# Designing a minibinder against a YcfA family protein

The target is a YcfA family protein from Halobacteria.

Target sequence: MAKGTFSGKEIVKVMVNSGIYEWDRTNGDHAILRWEPPADHDSDARTVPVPLHDEVNMGTLRSIAEQAGAKDFDEFCAWIKRNR

Starting binder: MTIEEEMNKLYEEFSRELDEILENLKKKGLSEGEAEKIVDAKAKDAKYEIGEKAFQSGDSNALQFMMSMIFEVFRKVEEIKEKIKQ

Backbone model:
Amino acid sequence: MAKGTFSGKEIVKVMVNSGIYEWDRTNGDHAILRWEPPADHDSDARTVPVPLHDEVNMGTLRSIAEQAGAKDFDEFCAWIKRNR
Amino acid sequence: MTIEEEMNKLYEEFSRELDEILENLKKKGLSEGEAEKIVDAKAKDAKYEIGEKAFQSGDSNALQFMMSMIFEVFRKVEEIKEKIKQ
Repeated sequence: MAKGTFSGKEIVKVMVNSGIYEWDRTNGDHAILRWEPPADHDSDARTVPVPLHDEVNMGTLRSIAEQAGAKDFDEFCAWIKRNR
Repeated sequence: MTIEEEMNKLYEEFSRELDEILENLKKKGLSEGEAEKIVDAKAKDAKYEIGEKAFQSGDSNALQFMMSMIFEVFRKVEEIKEKIKQ
């Protein structure tokens, strides 16, 4: 299955292993991932909640990709799949 | 220029800046602590710019290349910090 069948742990693993997202905290059943801009940038931090379910549904996965700043959902999923 | 070439250019600018910090350390009177703070700030800037390029591309190959570039940023920082300490 090319997309819609990732666990939350797989998504967190790939995003944190990318070297730019950090696991900020766990809030209930969610990992909260954060990408903090440099102090002198006029940009908001990106905050991406990832539910730690065994199967993250496609709607939630699309929301994760959008919050992470990915411009193409299918390419984001391909990236996760390559690195899970 | 491809997105990968743009990210590599950002890395190379970063790498050159770090080399300059090391070369000018004695000449400019920087302490080791001051030099390391500048190195850390430049690394954060480089990672941010590279990451933004990769995610804005919408290309999984660019995201994969970003990961190698971020690793190279980390490796360069470690190299320079070791040389600062002699």

Every structure and outcome we discuss comes from computation, so better and worse describe predicted interfaces and never measured affinities.

Step 1. We change binder leucine 63 to glycine. This leucine, in helix 3, rests against the target's Trp79. With glycine installed, the binder is predicted to be far inferior. The model finds no reliable placement for it on the target. Glycine probably leaves the tryptophan uncovered, and it may also loosen the helix.

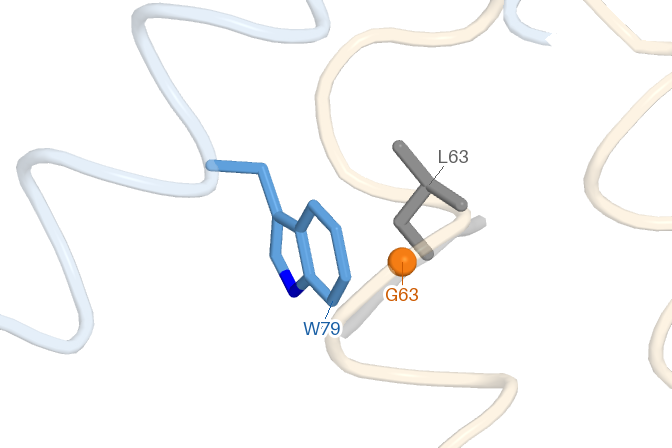
Leucine 63 to glycine, overlaid on the earlier pose beside target Trp79, with the old side chain gray, the new one orange and target residues blue. Only one of the repeated predictions is pictured each time, with dashes for its possible hydrogen bonds; the text follows the consensus of the predictions, so the two can differ.

Step 2. We change phenylalanine 55 to tyrosine. From helix 2, the phenylalanine nestles among the target's Tyr21, Trp35, Ala68, Gly69, Ala70 and Trp79. With tyrosine introduced, predicted affinity falls sharply. No convincing complex emerges. The only addition is a hydroxyl, so this largely nonpolar pocket may lack room for it or a partner to bond with it.

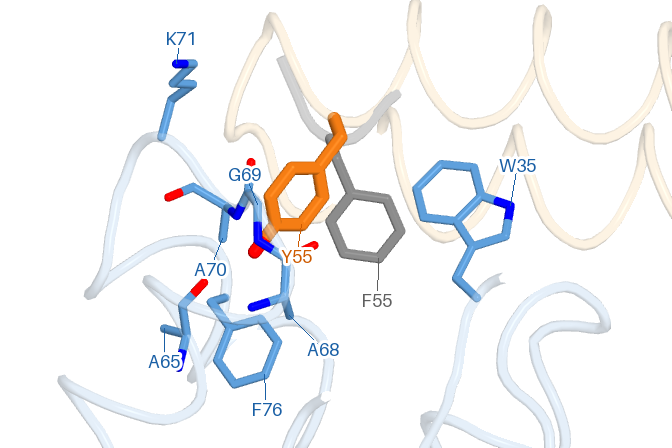
Phenylalanine 55 to tyrosine, overlaid on the earlier pose, with target residues including Trp35, Ala68, Gly69 and Ala70.

Step 3. We change glutamine 64 to tyrosine. In helix 3, the glutamine lies against target Arg82 and hydrogen bonds to Asn83. What tyrosine does to modelled binding is weaken it greatly. The binder's position becomes uncertain, perhaps because a bulky ring cannot fit where a slimmer polar side chain meets these residues.

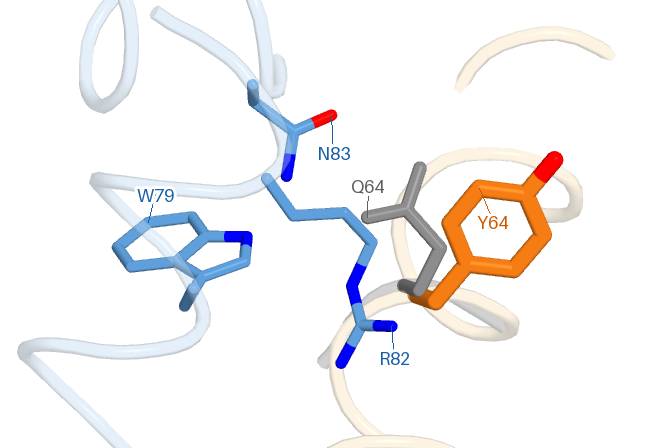
Glutamine 64 to tyrosine, with target Trp79, Arg82 and Asn83.

Step 4. We change isoleucine 70 to valine. This helix 3 residue sits against Gly19 and Ile20 in a target loop. The valine variant's predicted affinity comes out far ahead of the starting binder's, and it becomes our working design. Valine keeps both contacts, and the binder's Met66 now reaches target Trp79. Trimming one carbon may let the helix settle more comfortably, although the contacts alone hardly explain so large a gain.

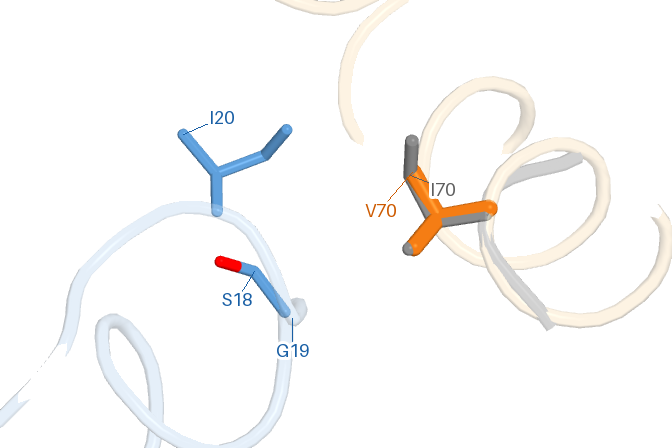
Isoleucine 70 to valine, with target Ser18, Gly19 and Ile20.

Step 5. We change serine 60 to alanine. At the start of helix 3, the serine hydrogen bonds to target Glu75 through both backbone and side chain, and leans on Glu75 and Trp79. In silico, the variant's affinity declines steeply relative to the working design. Alanine keeps the backbone bond and still touches Glu75, but the side-chain bond and the Trp79 contact disappear. Losing the hydroxyl probably accounts for part of the cost.

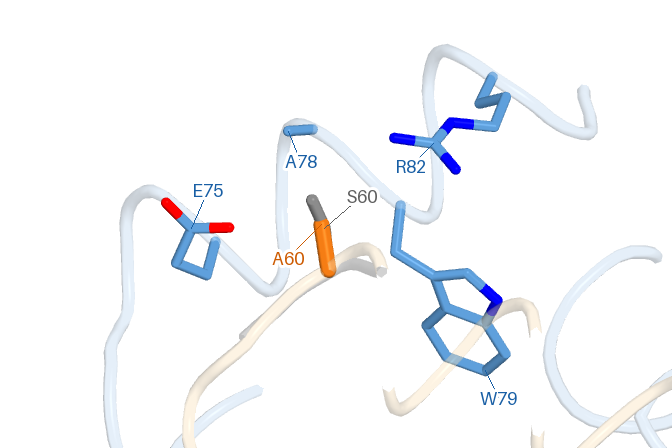
Serine 60 to alanine, with target Glu75, Ala78, Trp79 and Arg82.

Step 6. We change the same serine 60 to threonine, again starting from its bonds to target Glu75 and its contact with Trp79. With threonine installed, the binder is expected to be much poorer. Yet threonine keeps the hydrogen bonds, adds one to the Glu75 backbone, and touches Ala78 and Trp79. These contacts do not explain the loss. Possibly a branched side chain sits awkwardly here, so that a hydroxyl alone is not enough.

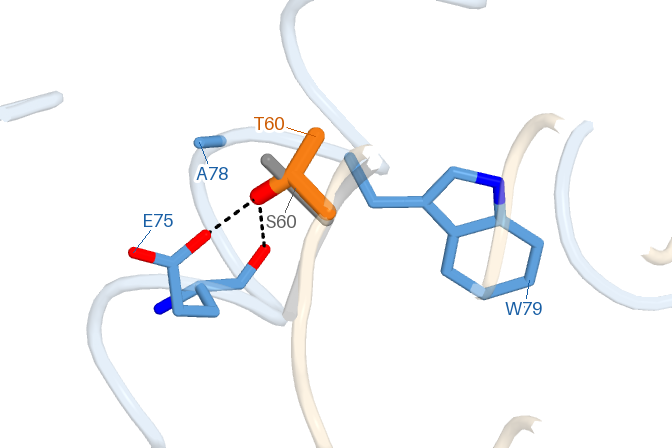
Serine 60 to threonine, with target Glu75, Ala78 and Trp79.

Step 7. We change leucine 63, which lies on target Trp79, to isoleucine. With isoleucine introduced, computed affinity drops a long way. The model cannot settle on a bound arrangement. These side chains match in size and are similarly hydrophobic, so shape is the likely issue: isoleucine branches closer to the backbone and may meet the ring poorly.

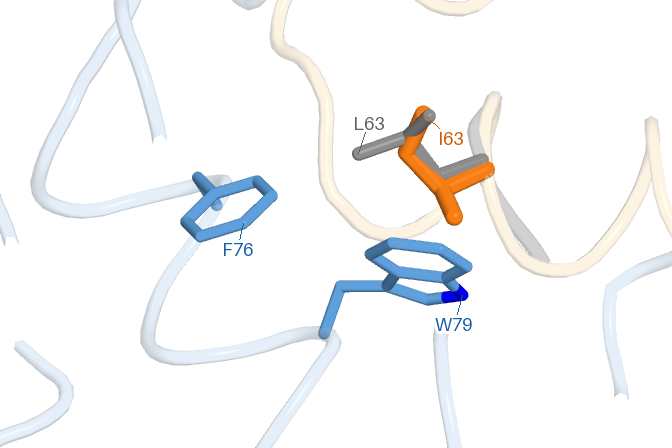
Leucine 63 to isoleucine, overlaid on the earlier pose, with target Phe76 and Trp79.

Step 8. We change glutamine 64 to aspartate. The glutamine touches target Arg82 and hydrogen bonds to Asn83. The predicted effect on binding is to strengthen it, and Asp64 joins Val70 in the working design. Aspartate keeps the Asn83 bond and forms a salt bridge with Arg82. That arginine also gains a bond to the backbone of binder Ser60 and loses one to binder Asn61. A short acidic side chain facing a positive charge plausibly explains the gain.

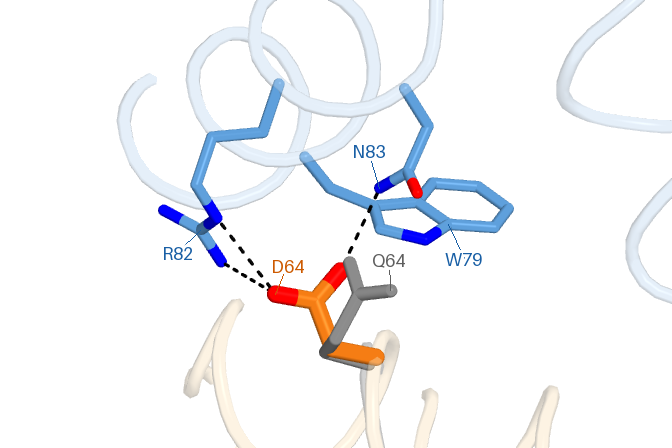
Glutamine 64 to aspartate, with target Trp79, Arg82 and Asn83.

Step 9. We change serine 60 to alanine again, now with Asp64 present. Here the serine's backbone and side chain bond to both Glu75 and Arg82 of the target, and it touches Glu75, Ala78 and Trp79. Set against the working design, the variant's predicted affinity comes out behind, though less dramatically than before. Alanine retains the packing, but of its hydrogen bonds only the backbone link to Glu75 survives. Binder Asn61 regains its bond to Arg82, which apparently cannot make up for the serine's.

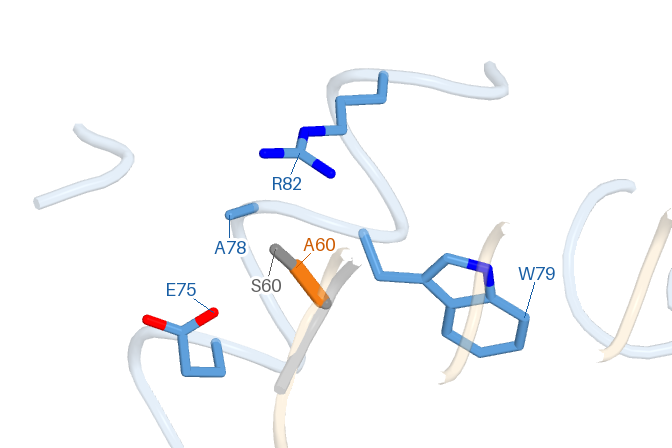
Serine 60 to alanine in the Asp64 binder, with target Glu75, Ala78, Trp79 and Arg82.

Step 10. We change isoleucine 50 to methionine. This helix 2 residue has no lasting contact with the target. In silico, the variant's affinity is on par with the working design, so we keep isoleucine. Methionine also stays clear of the target. Elsewhere, binder Met66 loses touch with Trp79 and Val70 with Ile20, which suggests that neither contact is decisive by itself.

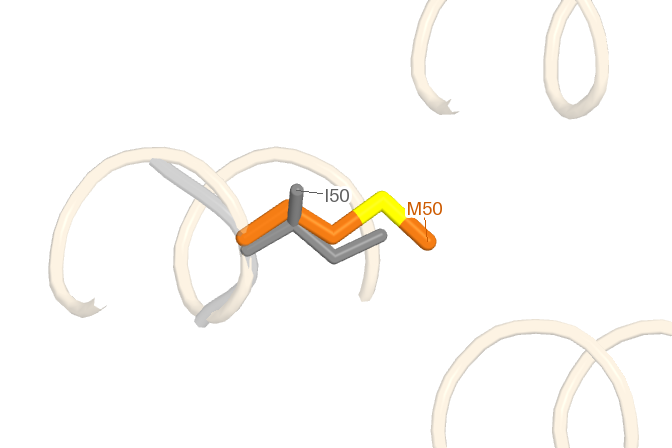
Isoleucine 50 to methionine, with no target residue near enough to be drawn.

Step 11. We change aspartate 59 to glycine. In the loop before helix 3, this aspartate sits near the like charge of target Glu75. With glycine installed, the binder is predicted to be inferior. Glycine only grazes Glu75, and binder Phe55 loses its contact with Ala70 and its backbone hydrogen bond with Lys71. Any relief from repulsion seems outweighed, perhaps because a more flexible loop holds Phe55 less securely.

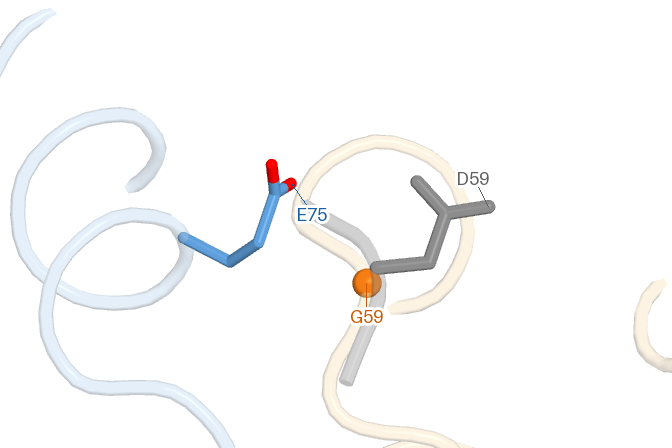
Aspartate 59 to glycine, with target Glu75.

Step 12. We change glutamate 52, in helix 2, to methionine. The glutamate formed a salt bridge with target Arg46 in the starting binder, but in the working design it merely brushes Trp35. With methionine introduced, predicted affinity holds steady, and glutamate stays. Methionine does lie more fully against Trp35. That is a reasonable nonpolar pairing, but it seems to add little here.

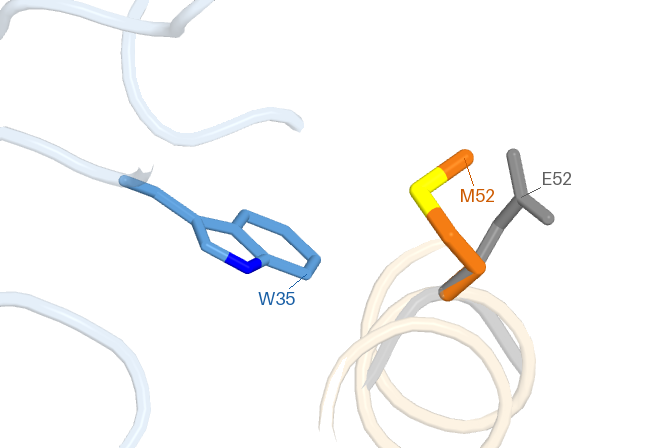
Glutamate 52 to methionine, with target Trp35.

Step 13. We change tyrosine 48 to tryptophan. This helix 2 tyrosine spreads across target Trp35, Pro37, Pro38 and His41, and hydrogen bonds to Ser43. The change leaves modelled binding about as it is, so we retain tyrosine. Tryptophan covers Trp35, Glu36, both prolines and Ser43, but gives up the His41 contact and the Ser43 bond. Meanwhile, binder Lys47 gains a bond to the Gly19 backbone. Gains and losses may cancel on a patch broad enough for either ring.

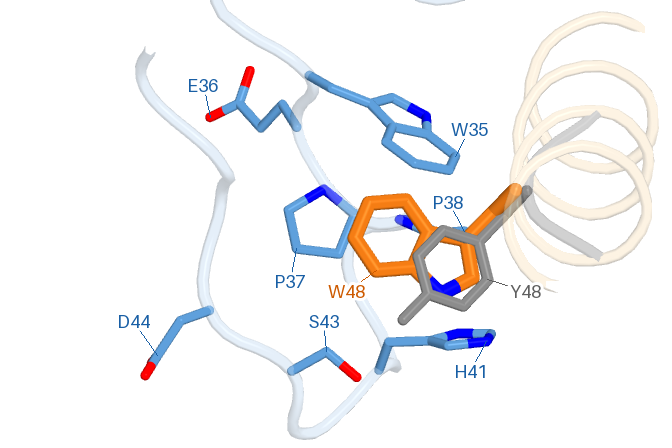
Tyrosine 48 to tryptophan, with target residues including Trp35, Pro37, Pro38, His41 and Ser43.

Step 14. We change glycine 51 to valine. Within helix 2, this glycine makes only glancing contact with target Ile20 and Trp35. The variant's computed affinity comes out far behind the working design's. No dependable binding mode is found. The helix probably passes so close to the target here that a branched side chain pushes the surfaces apart.

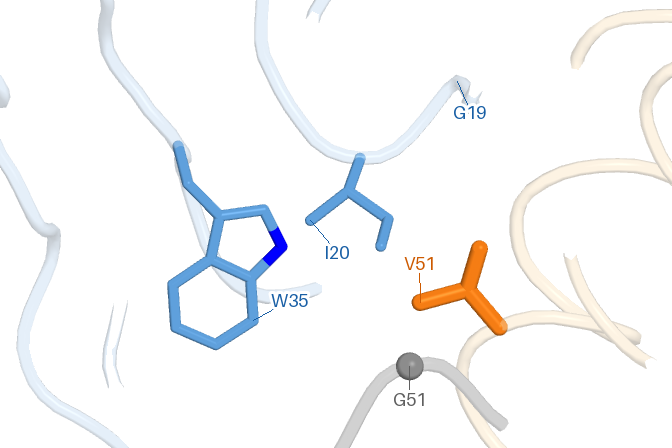
Glycine 51 to valine, with target Gly19, Ile20 and Trp35.

Step 15. We change leucine 63, against target Trp79, to glutamine. In silico, affinity declines severely relative to the working design. The model again fails to place the binder with any certainty. A polar amide is likely a poor cover for the tryptophan. Together with glycine and isoleucine, this suggests that the site needs both leucine's shape and its hydrophobicity.

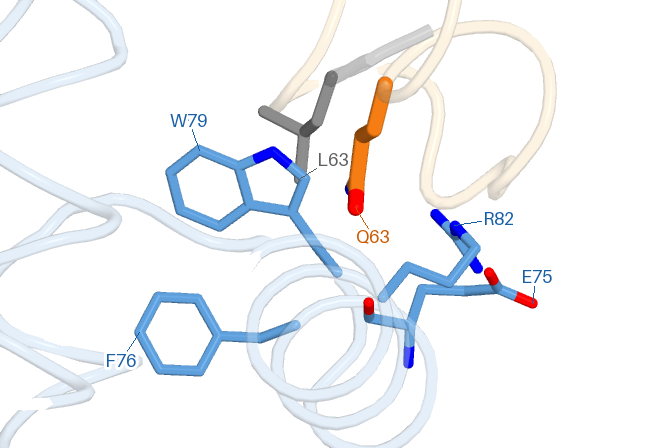
Leucine 63 to glutamine, with target Glu75, Phe76, Trp79 and Arg82.

Step 16. We change lysine 44 to isoleucine. This helix 2 lysine lies along target Pro38. With isoleucine installed, the binder is expected to be greatly inferior. Isoleucine touches Glu36 instead. Binder Asp45 loses Pro38, Tyr48 loses its bond to Ser43, and Met66 loses Trp79, although Lys47 gains a bond to the Gly19 backbone. The shorter, branched residue may shift how the helix meets this proline-bearing loop.

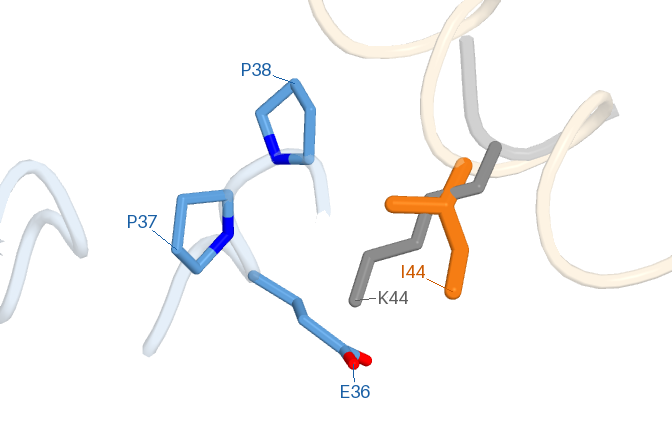
Lysine 44 to isoleucine, with target Glu36, Pro37 and Pro38.

Step 17. We change glycine 58 to tyrosine. In the loop between helices 2 and 3, the glycine skims target Lys71, Asp72 and Glu75. With tyrosine introduced, predicted affinity falls heavily. The complex is no longer well defined. The ring may collide with the target, or the turn may need a backbone shape that glycine adopts most easily.

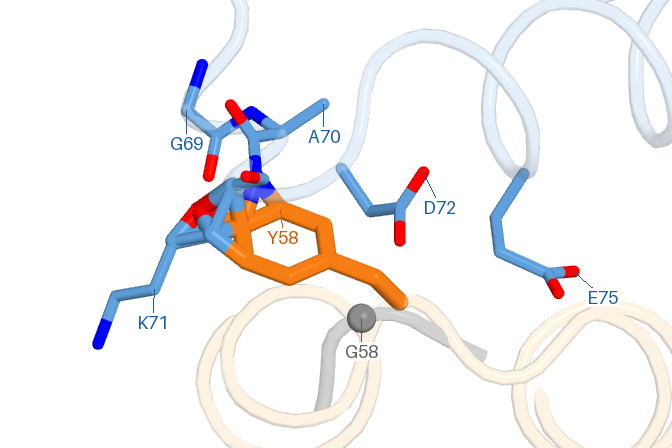
Glycine 58 to tyrosine, with target Gly69, Ala70, Lys71, Asp72 and Glu75.

Step 18. We change serine 60 to glutamate. The serine bonds to target Glu75 and Arg82 and fits against Glu75, Ala78 and Trp79. What glutamate does to predicted binding is weaken it substantially. It keeps the backbone bond to Glu75, touches Ala78, Trp79 and Arg82, and forms a salt bridge with Arg82, which binder Asp64 now also leans on. However, it replaces a side-chain hydrogen bond to Glu75 with a nearby like charge. Repulsion and extra bulk probably outweigh the new bridge.

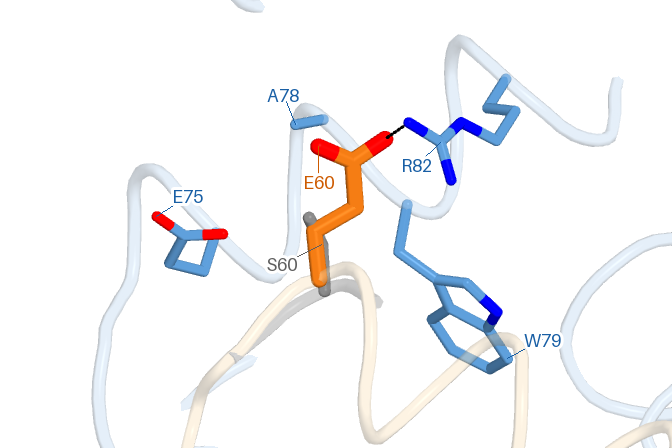
Serine 60 to glutamate, with target Glu75, Ala78, Trp79 and Arg82.

The best design overall carries two changes, isoleucine 70 to valine and glutamine 64 to aspartate. It is predicted to bind far better than the starting binder, and the model is confident of its interface.

Final binder: MTIEEEMNKLYEEFSRELDEILENLKKKGLSEGEAEKIVDAKAKDAKYEIGEKAFQSGDSNALDFMMSMVFEVFRKVEEIKEKIKQ

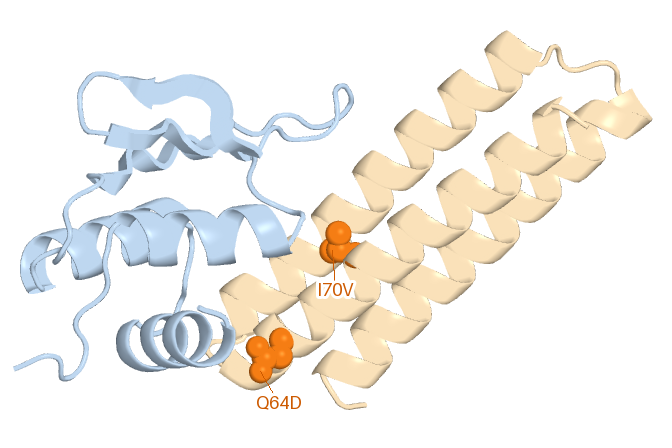
The final complex, with the target pale blue, the binder pale orange and the side chains that differ from the start as orange spheres.

So what does this target want from a binder? The predictions favor closely fitted nonpolar side chains around its Trp79. That means phenylalanine at binder position 55, in the pocket running from Trp35 to Trp79, and leucine at 63. Even their near relatives, tyrosine and isoleucine respectively, fare badly. Met66 and Met67 also touch Trp79, though neither is varied here. At 70, valine is preferred over isoleucine against the target's Gly19 and Ile20.

Along the target's last helix, the predictions favor small polar partners: serine at binder position 60, bonding to Glu75 and Arg82, and aspartate at 64, pairing with Arg82 and Asn83. At the target's Pro37 and Pro38, they favor a broad aromatic ring at binder position 48, either tyrosine or tryptophan, with lysine kept at 44. Positions 50 and 52 accept methionine without benefit.

Finally, the predictions argue against adding bulk at the binder's Gly51 and Gly58, putting a large ring at 64, swapping Asp59 for glycine, or replacing Ser60 with alanine, threonine or glutamate. Throughout, they favor a close fit of shape and charge over simply adding contacts.